User: An aspartate in an acidic loop of this target, a barstar domain-containing protein from Actinomycetes, faces the arginines of a nanobody. What surrounds it?

The target: MPFPRPPIRSELPWLTSGPLWRIHVDGQEELDAFLHRWDYERVILEGSRMTTRASAHAHLHEVFDLAAWAGPNWDAFNDAFGHWVTQHDGIRLAVIWRDLDIAAAAAPASTAEMVWGLLECKVGDMPTLNPRNTAEITMDLFVVGDGDDFDRPT

The starting nanobody: QVQLQESGGGLVQAGGSLRLSCTTSGFTDDKAFVSWFRQAPGEEREFVGDIRYSGDRARYADSVKGRFTISRDNAKNTFYLQMNSLKTEDTAVYYCARNPATMGEGLNPSAWPWGQGTQVTVSS

Backbone model:
Amino acid sequence: MPFPRPPIRSELPWLTSGPLWRIHVDGQEELDAFLHRWDYERVILEGSRMTTRASAHAHLHEVFDLAAWAGPNWDAFNDAFGHWVTQHDGIRLAVIWRDLDIAAAAAPASTAEMVWGLLECKVGDMPTLNPRNTAEITMDLFVVGDGDDFDRPT
Amino acid sequence: QVQLQESGGGLVQAGGSLRLSCTTSGFTDDKAFVSWFRQAPGEEREFVGDIRYSGDRARYADSVKGRFTISRDNAKNTFYLQMNSLKTEDTAVYYCARNPATMGEGLNPSAWPWGQGTQVTVSS
Repeated sequence: MPFPRPPIRSELPWLTSGPLWRIHVDGQEELDAFLHRWDYERVILEGSRMTTRASAHAHLHEVFDLAAWAGPNWDAFNDAFGHWVTQHDGIRLAVIWRDLDIAAAAAPASTAEMVWGLLECKVGDMPTLNPRNTAEITMDLFVVGDGDDFDRPT
Repeated sequence: QVQLQESGGGLVQAGGSLRLSCTTSGFTDDKAFVSWFRQAPGEEREFVGDIRYSGDRARYADSVKGRFTISRDNAKNTFYLQMNSLKTEDTAVYYCARNPATMGEGLNPSAWPWGQGTQVTVSS
């Protein structure tokens, strides 16, 4: 049996969003405790560094250490990320996006593409180019913000 | 109805300082940000920095961090962008806007209230 999926709604019952979880900054400590308890590996996306299409891809490449073959486009990311997954089989990955609103304000089309691209990675249209790739990870996406439509603890 | 107006732009030598103002009206939500952007001719609009309307959180682009500071007036209707150690690449029209910082309206900046812009020119 693969890793059991963490019961995120049971552990963080104040969440009403998903599969892109919108966490208010007031919930950061509870999020951190949950991620620690379930042994998540963490990747932080800084929206303030993702203000152009090129810088967004550069930042994504940097946080996943996709140096040598990853170009600044989704085809290159999908290929490199598929390889990355084969090297990290069996982990739980939390992608935590801070200040997404800054990225969206500066580069709305690029930000929308990034959101959809990461969601595709999560929901099982795996970004692998090799059908014999059997590696699996659990991937959860969080956006941390302080807007009124972010979920917060009661 | 939210309105914003920039002022204080001008010509300044490289290494110099300049302070821009963003005068606001109609803000009813302390959680939104007053956000500064800039745009040079032929380039895309670039985030500079912002501050929550309440004044308790400021954020800066890496390109200006340590050189620019955003603050608010004690009267709470005016926000300042203090620009120090100016470089020629800081030359742009500077805009302020209301960013609701939400996953809905926050992802649609064309619908935000924007100011008209103020020109900053940094000469060598």

Expert: That is target D146, numbering each chain sequentially. Every structure and outcome here is a computed prediction, with nothing measured. In the binder's CDR2, R52 and R57 form salt bridges with D146, R57 also reaches target D99, and R59 pairs with target D99 and D101. CDR3 lies across the acidic loop and a target helix bearing L100, A104 and A105. This design is the first baseline, the best so far against which a candidate is compared.

User: What does L107->F in the binder's CDR3 do?

Expert: Predicted affinity increases greatly, and this candidate becomes the baseline. Leucine rests only against target A104, whereas phenylalanine also reaches L100, T111 and A112. Binder A101 gains contact with target D101 too. The broad ring probably fills a largely nonpolar hollow that leucine leaves partly empty.

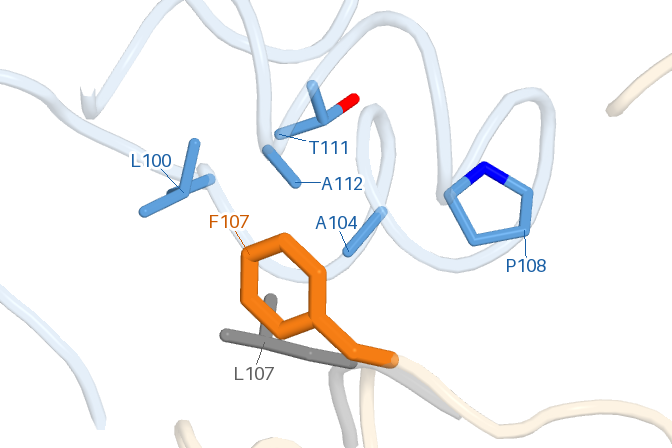
L107->F, with the old side chain gray, the new one orange, and target L100, A104, P108, T111 and A112 blue. The close-ups each come from a single predicted structure, whose polar contacts are dashed; a bond that most other predictions lack is treated as absent in the text.

User: And R52->K with R57->N, in CDR2?

Expert: The pair makes a far poorer predicted binder. Both arginines bridge to target D146 in the baseline, R57 to D99 as well, and the candidate has no reliable placement. Asparagine drops a charge and lysine offers fewer hydrogen bonds, so either could be responsible.

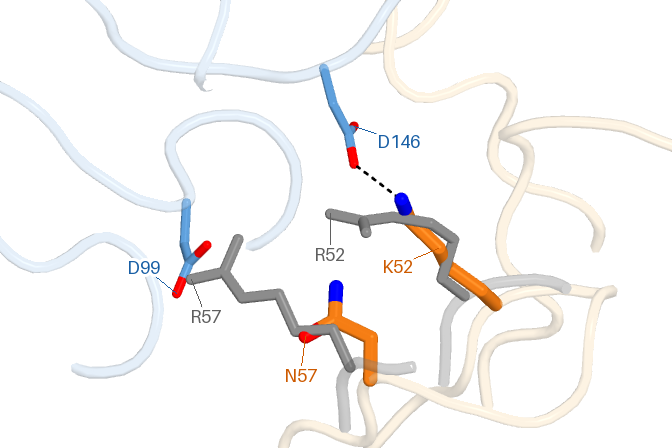
R52->K and R57->N beside target D99 and D146.

User: What about G106->A in CDR3?

Expert: It is a better predicted binder, and the mutation is carried forward. Glycine only grazes target A104 and A105, while alanine sits against target D101 and makes a backbone hydrogen bond with A105. Binder F107 gains target P108, though binder A101 loses D101. The methyl group may steady the loop in a shape that suits the helix.

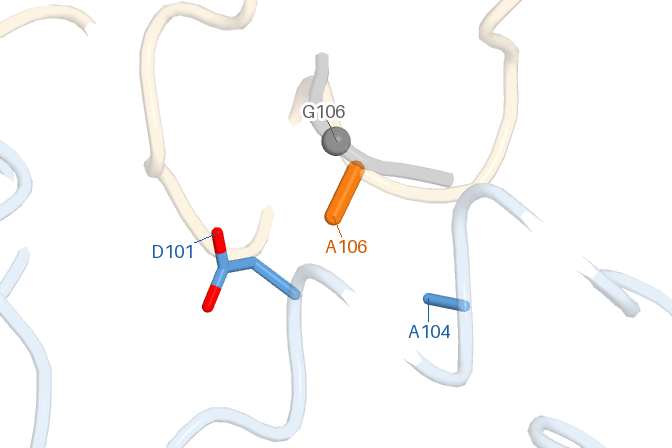
G106->A with target D101 and A104.

User: How does D50->A in CDR2 fare?

Expert: Predicted affinity decreases sharply, so D50 stays. It has no consistent target contact in the baseline, yet with alanine the complex cannot be modelled with confidence. The contacts don't explain this; perhaps the aspartate organizes nearby binder side chains.

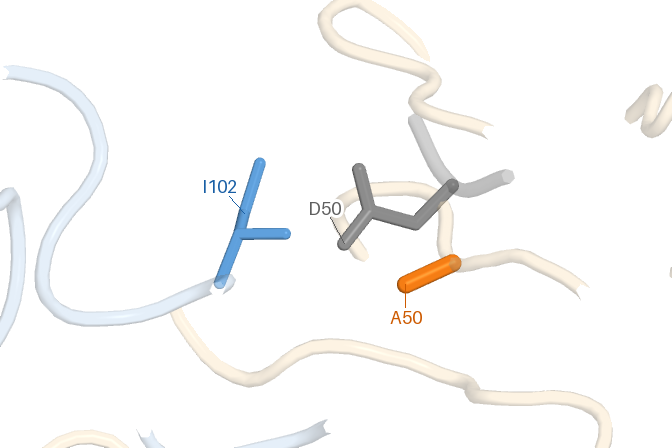
D50->A near target I102.

User: Suppose F33->N in CDR1 comes with T102->N in CDR3?

Expert: That candidate is a much poorer predicted binder. F33 lies against target D146, while N33 has no steady partner. T102 meets target G147 and D149, and N102 keeps only D149. The nanobody shifts, gaining framework contacts through F37 and R45 but losing its D62 salt bridge to target R49, its G104 hydrogen bond to target D149 and its A106 contact with target D101. Thinner packing on the acidic loop may be the cause, though neither mutation is isolated.

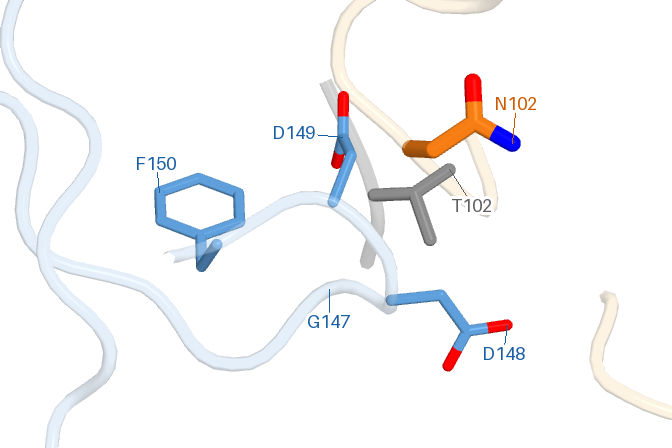
T102->N alongside target G147, D148, D149 and F150.

User: What happens with A101->P in CDR3?

Expert: Predicted affinity decreases, and alanine is kept. Its backbone hydrogen bonds to that of target G147, whereas proline merely brushes target D148. The pose moves, binder T102 leaves G147, and binder A106 loses its bond to target A105. Proline lacks an amide hydrogen and restricts the backbone, either of which could spoil this close approach.

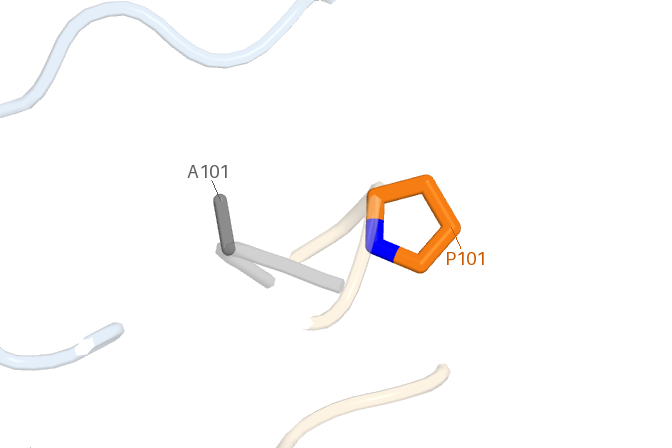
A101->P, with the old binder laid onto the new pose.

User: And F107->M in CDR3?

Expert: A far poorer predicted binder results. Methionine keeps target T111 and A112 but gives up the ring's contacts with L100, A104 and P108. The bond from binder A106 to target A105 also goes. A slim, flexible chain seems unable to cover this surface, however hydrophobic it is.

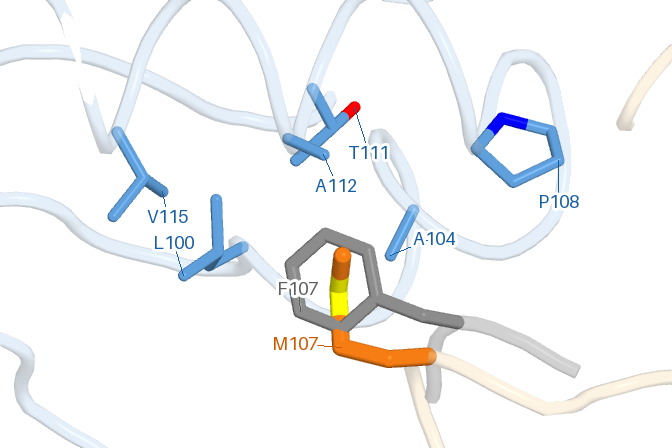
F107->M among target L100, A104, P108, T111, A112 and V115.

User: What of F107->W?

Expert: Predicted affinity is essentially unchanged, so the baseline keeps phenylalanine. Tryptophan holds target L100, A104, P108 and T111 and adds a hydrogen bond to the P108 backbone. However, it loses A112, and binder P109 no longer meets P108. Gains and losses appear to cancel, suggesting that either aromatic fits.

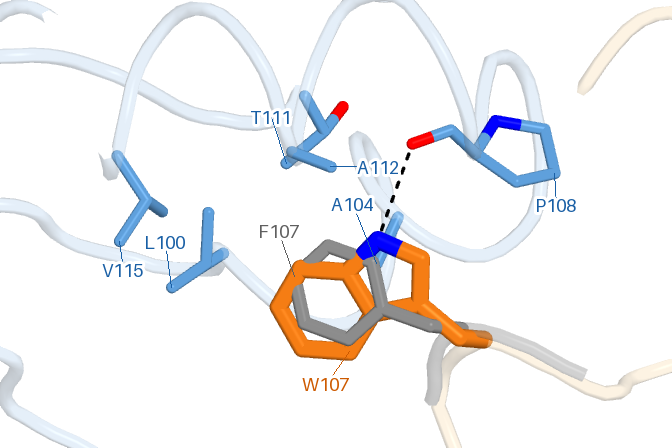
F107->W with target L100, A104, P108, T111, A112 and V115.

User: How about G104->R in CDR3?

Expert: There is a large decrease in predicted affinity. Glycine's backbone hydrogen bonds to target D149, and with arginine no dependable pose emerges. A positive charge looks suited to an acidic loop, but this turn probably needs glycine's small size or backbone freedom.

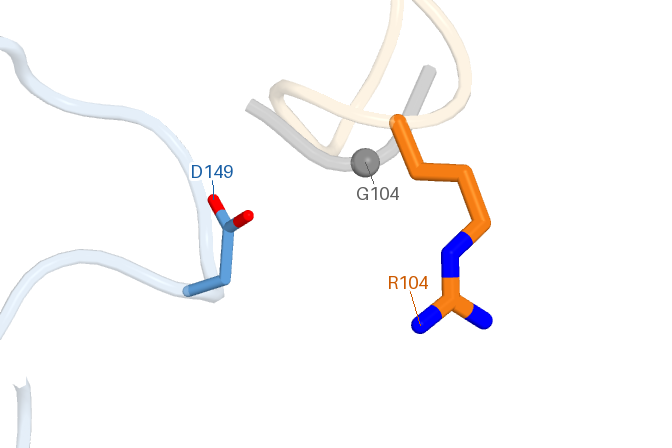
G104->R next to target D149.

User: What if R59->L in CDR2 is combined with G104->K?

Expert: This is a much poorer predicted binder, and its placement is uncertain. In the baseline, R59 bridges to target D99 and D101 and leans on I102, while G104 bonds to target D149. Leucine cannot form salt bridges, and lysine may disturb the turn as arginine seems to. Their shares cannot be separated.

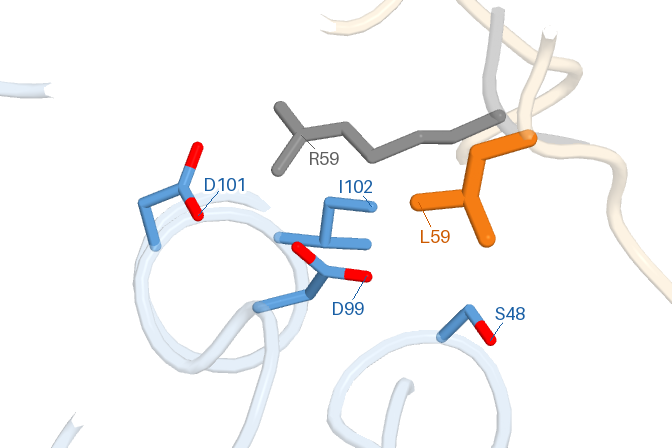
R59->L, with the variant laid onto the earlier design's pose near target S48, D99, D101 and I102.

User: And R52->K together with A106->R?

Expert: Predicted affinity decreases steeply. Binder R52 pairs with target D146 in the baseline and binder A106 fits against target D101 and A105, but the candidate yields no trustworthy complex. Lysine may pair less well, or arginine may crowd the helix. R52->K never appears alone, so its own cost is unknown.

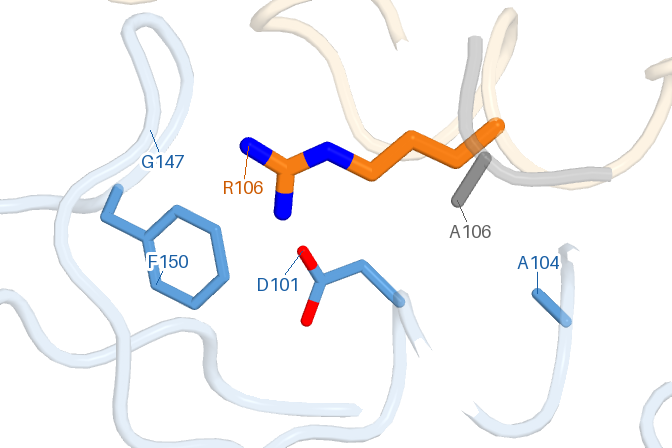
A106->R amid target D101, A104, G147 and F150.

User: What does F107->L do, now that the binder carries A106?

Expert: It gives a far poorer predicted binder. The ring's broad packing shrinks to glancing contact with target A104 and T111, and binder A106 loses its bond to target A105, although binder F37 picks up target A106. Methionine loses the same bond, suggesting that an aromatic ring helps seat the neighbouring backbone.

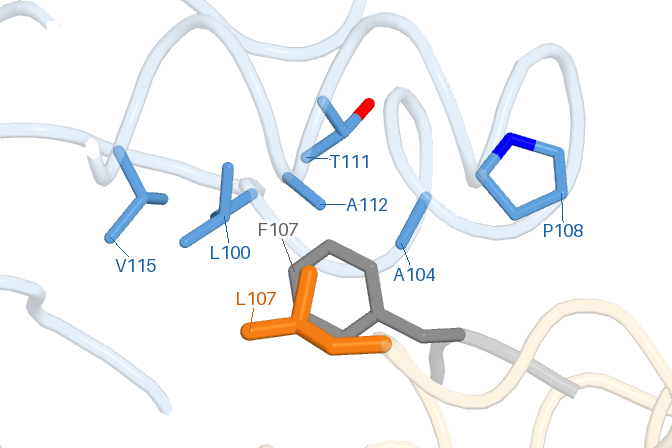
F107->L facing target L100, A104, P108, T111, A112 and V115.

User: How do K31->S in CDR1 and M103->F in CDR3 do together?

Expert: Predicted affinity increases, and both join the baseline. Phenylalanine retains methionine's contacts with target R22, L100 and F150 and its backbone bond to D149, while adding L20 and V143. Binder K31 sits near the like charge of target R152, whereas serine lightly touches target D146 and D148. Fuller packing, less repulsion or both could account for the gain.

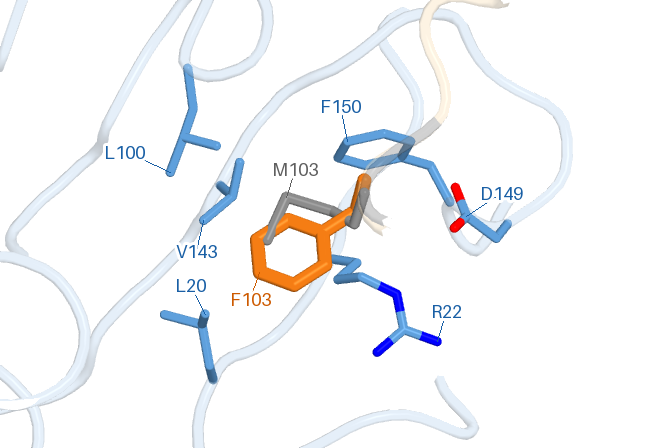
M103->F among target L20, R22, L100, V143, D149 and F150.

User: What about A101->H in CDR3?

Expert: The candidate is a poorer predicted binder and is set aside. Histidine still touches target D146 and G147 but lacks alanine's backbone bond to G147. Binder F33 and R57 lose their hold on D146, and binder T102 loses G147. As with proline, a larger residue seems to disturb the fit against the acidic loop.

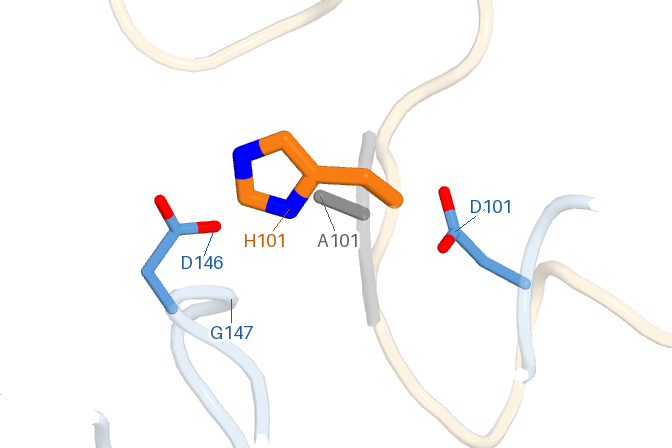
A101->H beside target D101, D146 and G147.

User: And F33->N with A106->L?

Expert: Predicted affinity decreases greatly. Asparagine again loses the ring's contact with target D146. Leucine touches target L100 and D101 but lacks alanine's backbone bond to A105. Binder A101 gains a backbone bond to target D148, and F107 reaches target V115. Against that, binder R57 loses its salt bridges to target D99 and D146, and R59 stops packing against D99. Those losses plausibly dominate, though neither mutation can be blamed alone.

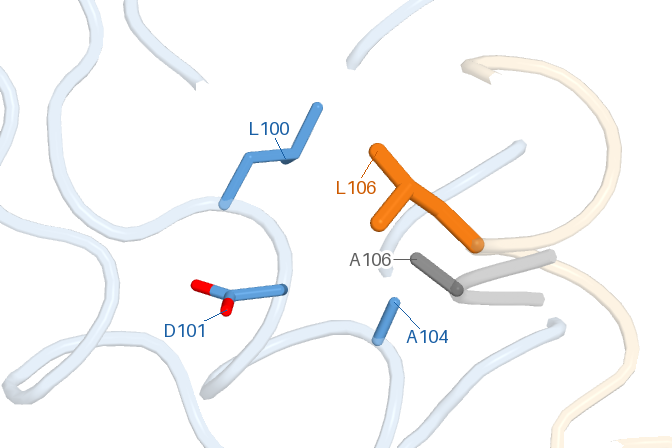
A106->L with target L100, D101 and A104.

User: Which design comes out best overall?

Expert: The one carrying K31->S, M103->F, G106->A and L107->F, a far better predicted binder than the start, with a confidently modelled interface.

Its sequence: QVQLQESGGGLVQAGGSLRLSCTTSGFTDDSAFVSWFRQAPGEEREFVGDIRYSGDRARYADSVKGRFTISRDNAKNTFYLQMNSLKTEDTAVYYCARNPATFGEAFNPSAWPWGQGTQVTVSS

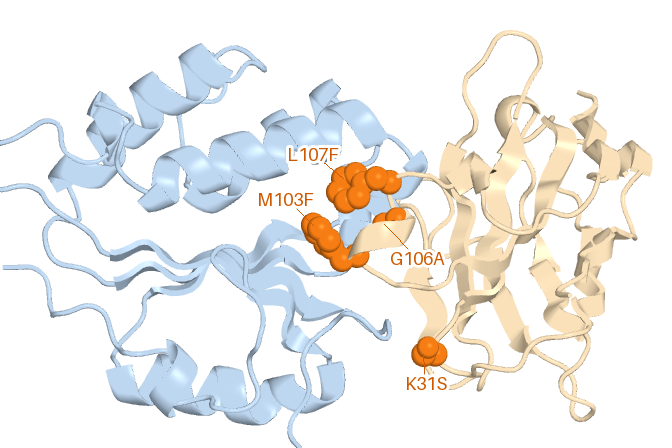
The whole final complex, with the target pale blue, the binder pale orange and side chains that differ from the start as orange spheres.

User: So what does this target want from a binder?

Expert: The predictions favor aromatic packing beside a network of salt bridges. Binder position 107 needs phenylalanine or tryptophan against the target surface around L100, A104 and T111, where leucine and methionine fall well short. Phenylalanine at binder 103 reaches toward target L20 and V143, and is favored at least alongside serine at 31.

The rest of that stretch of CDR3 does best staying small, with A101, G104 and A106 offering backbone hydrogen bonds to target G147, D149 and A105. Binder R52, R57 and R59 complement target D99, D101 and D146, while binder F33 and T102 cover the acidic loop, though the evidence for these comes from paired mutations. The predictions argue against weakening those arginines, putting proline or bulk at the small CDR3 positions, and swapping binder D50 for alanine, even though it makes no steady contact with the target.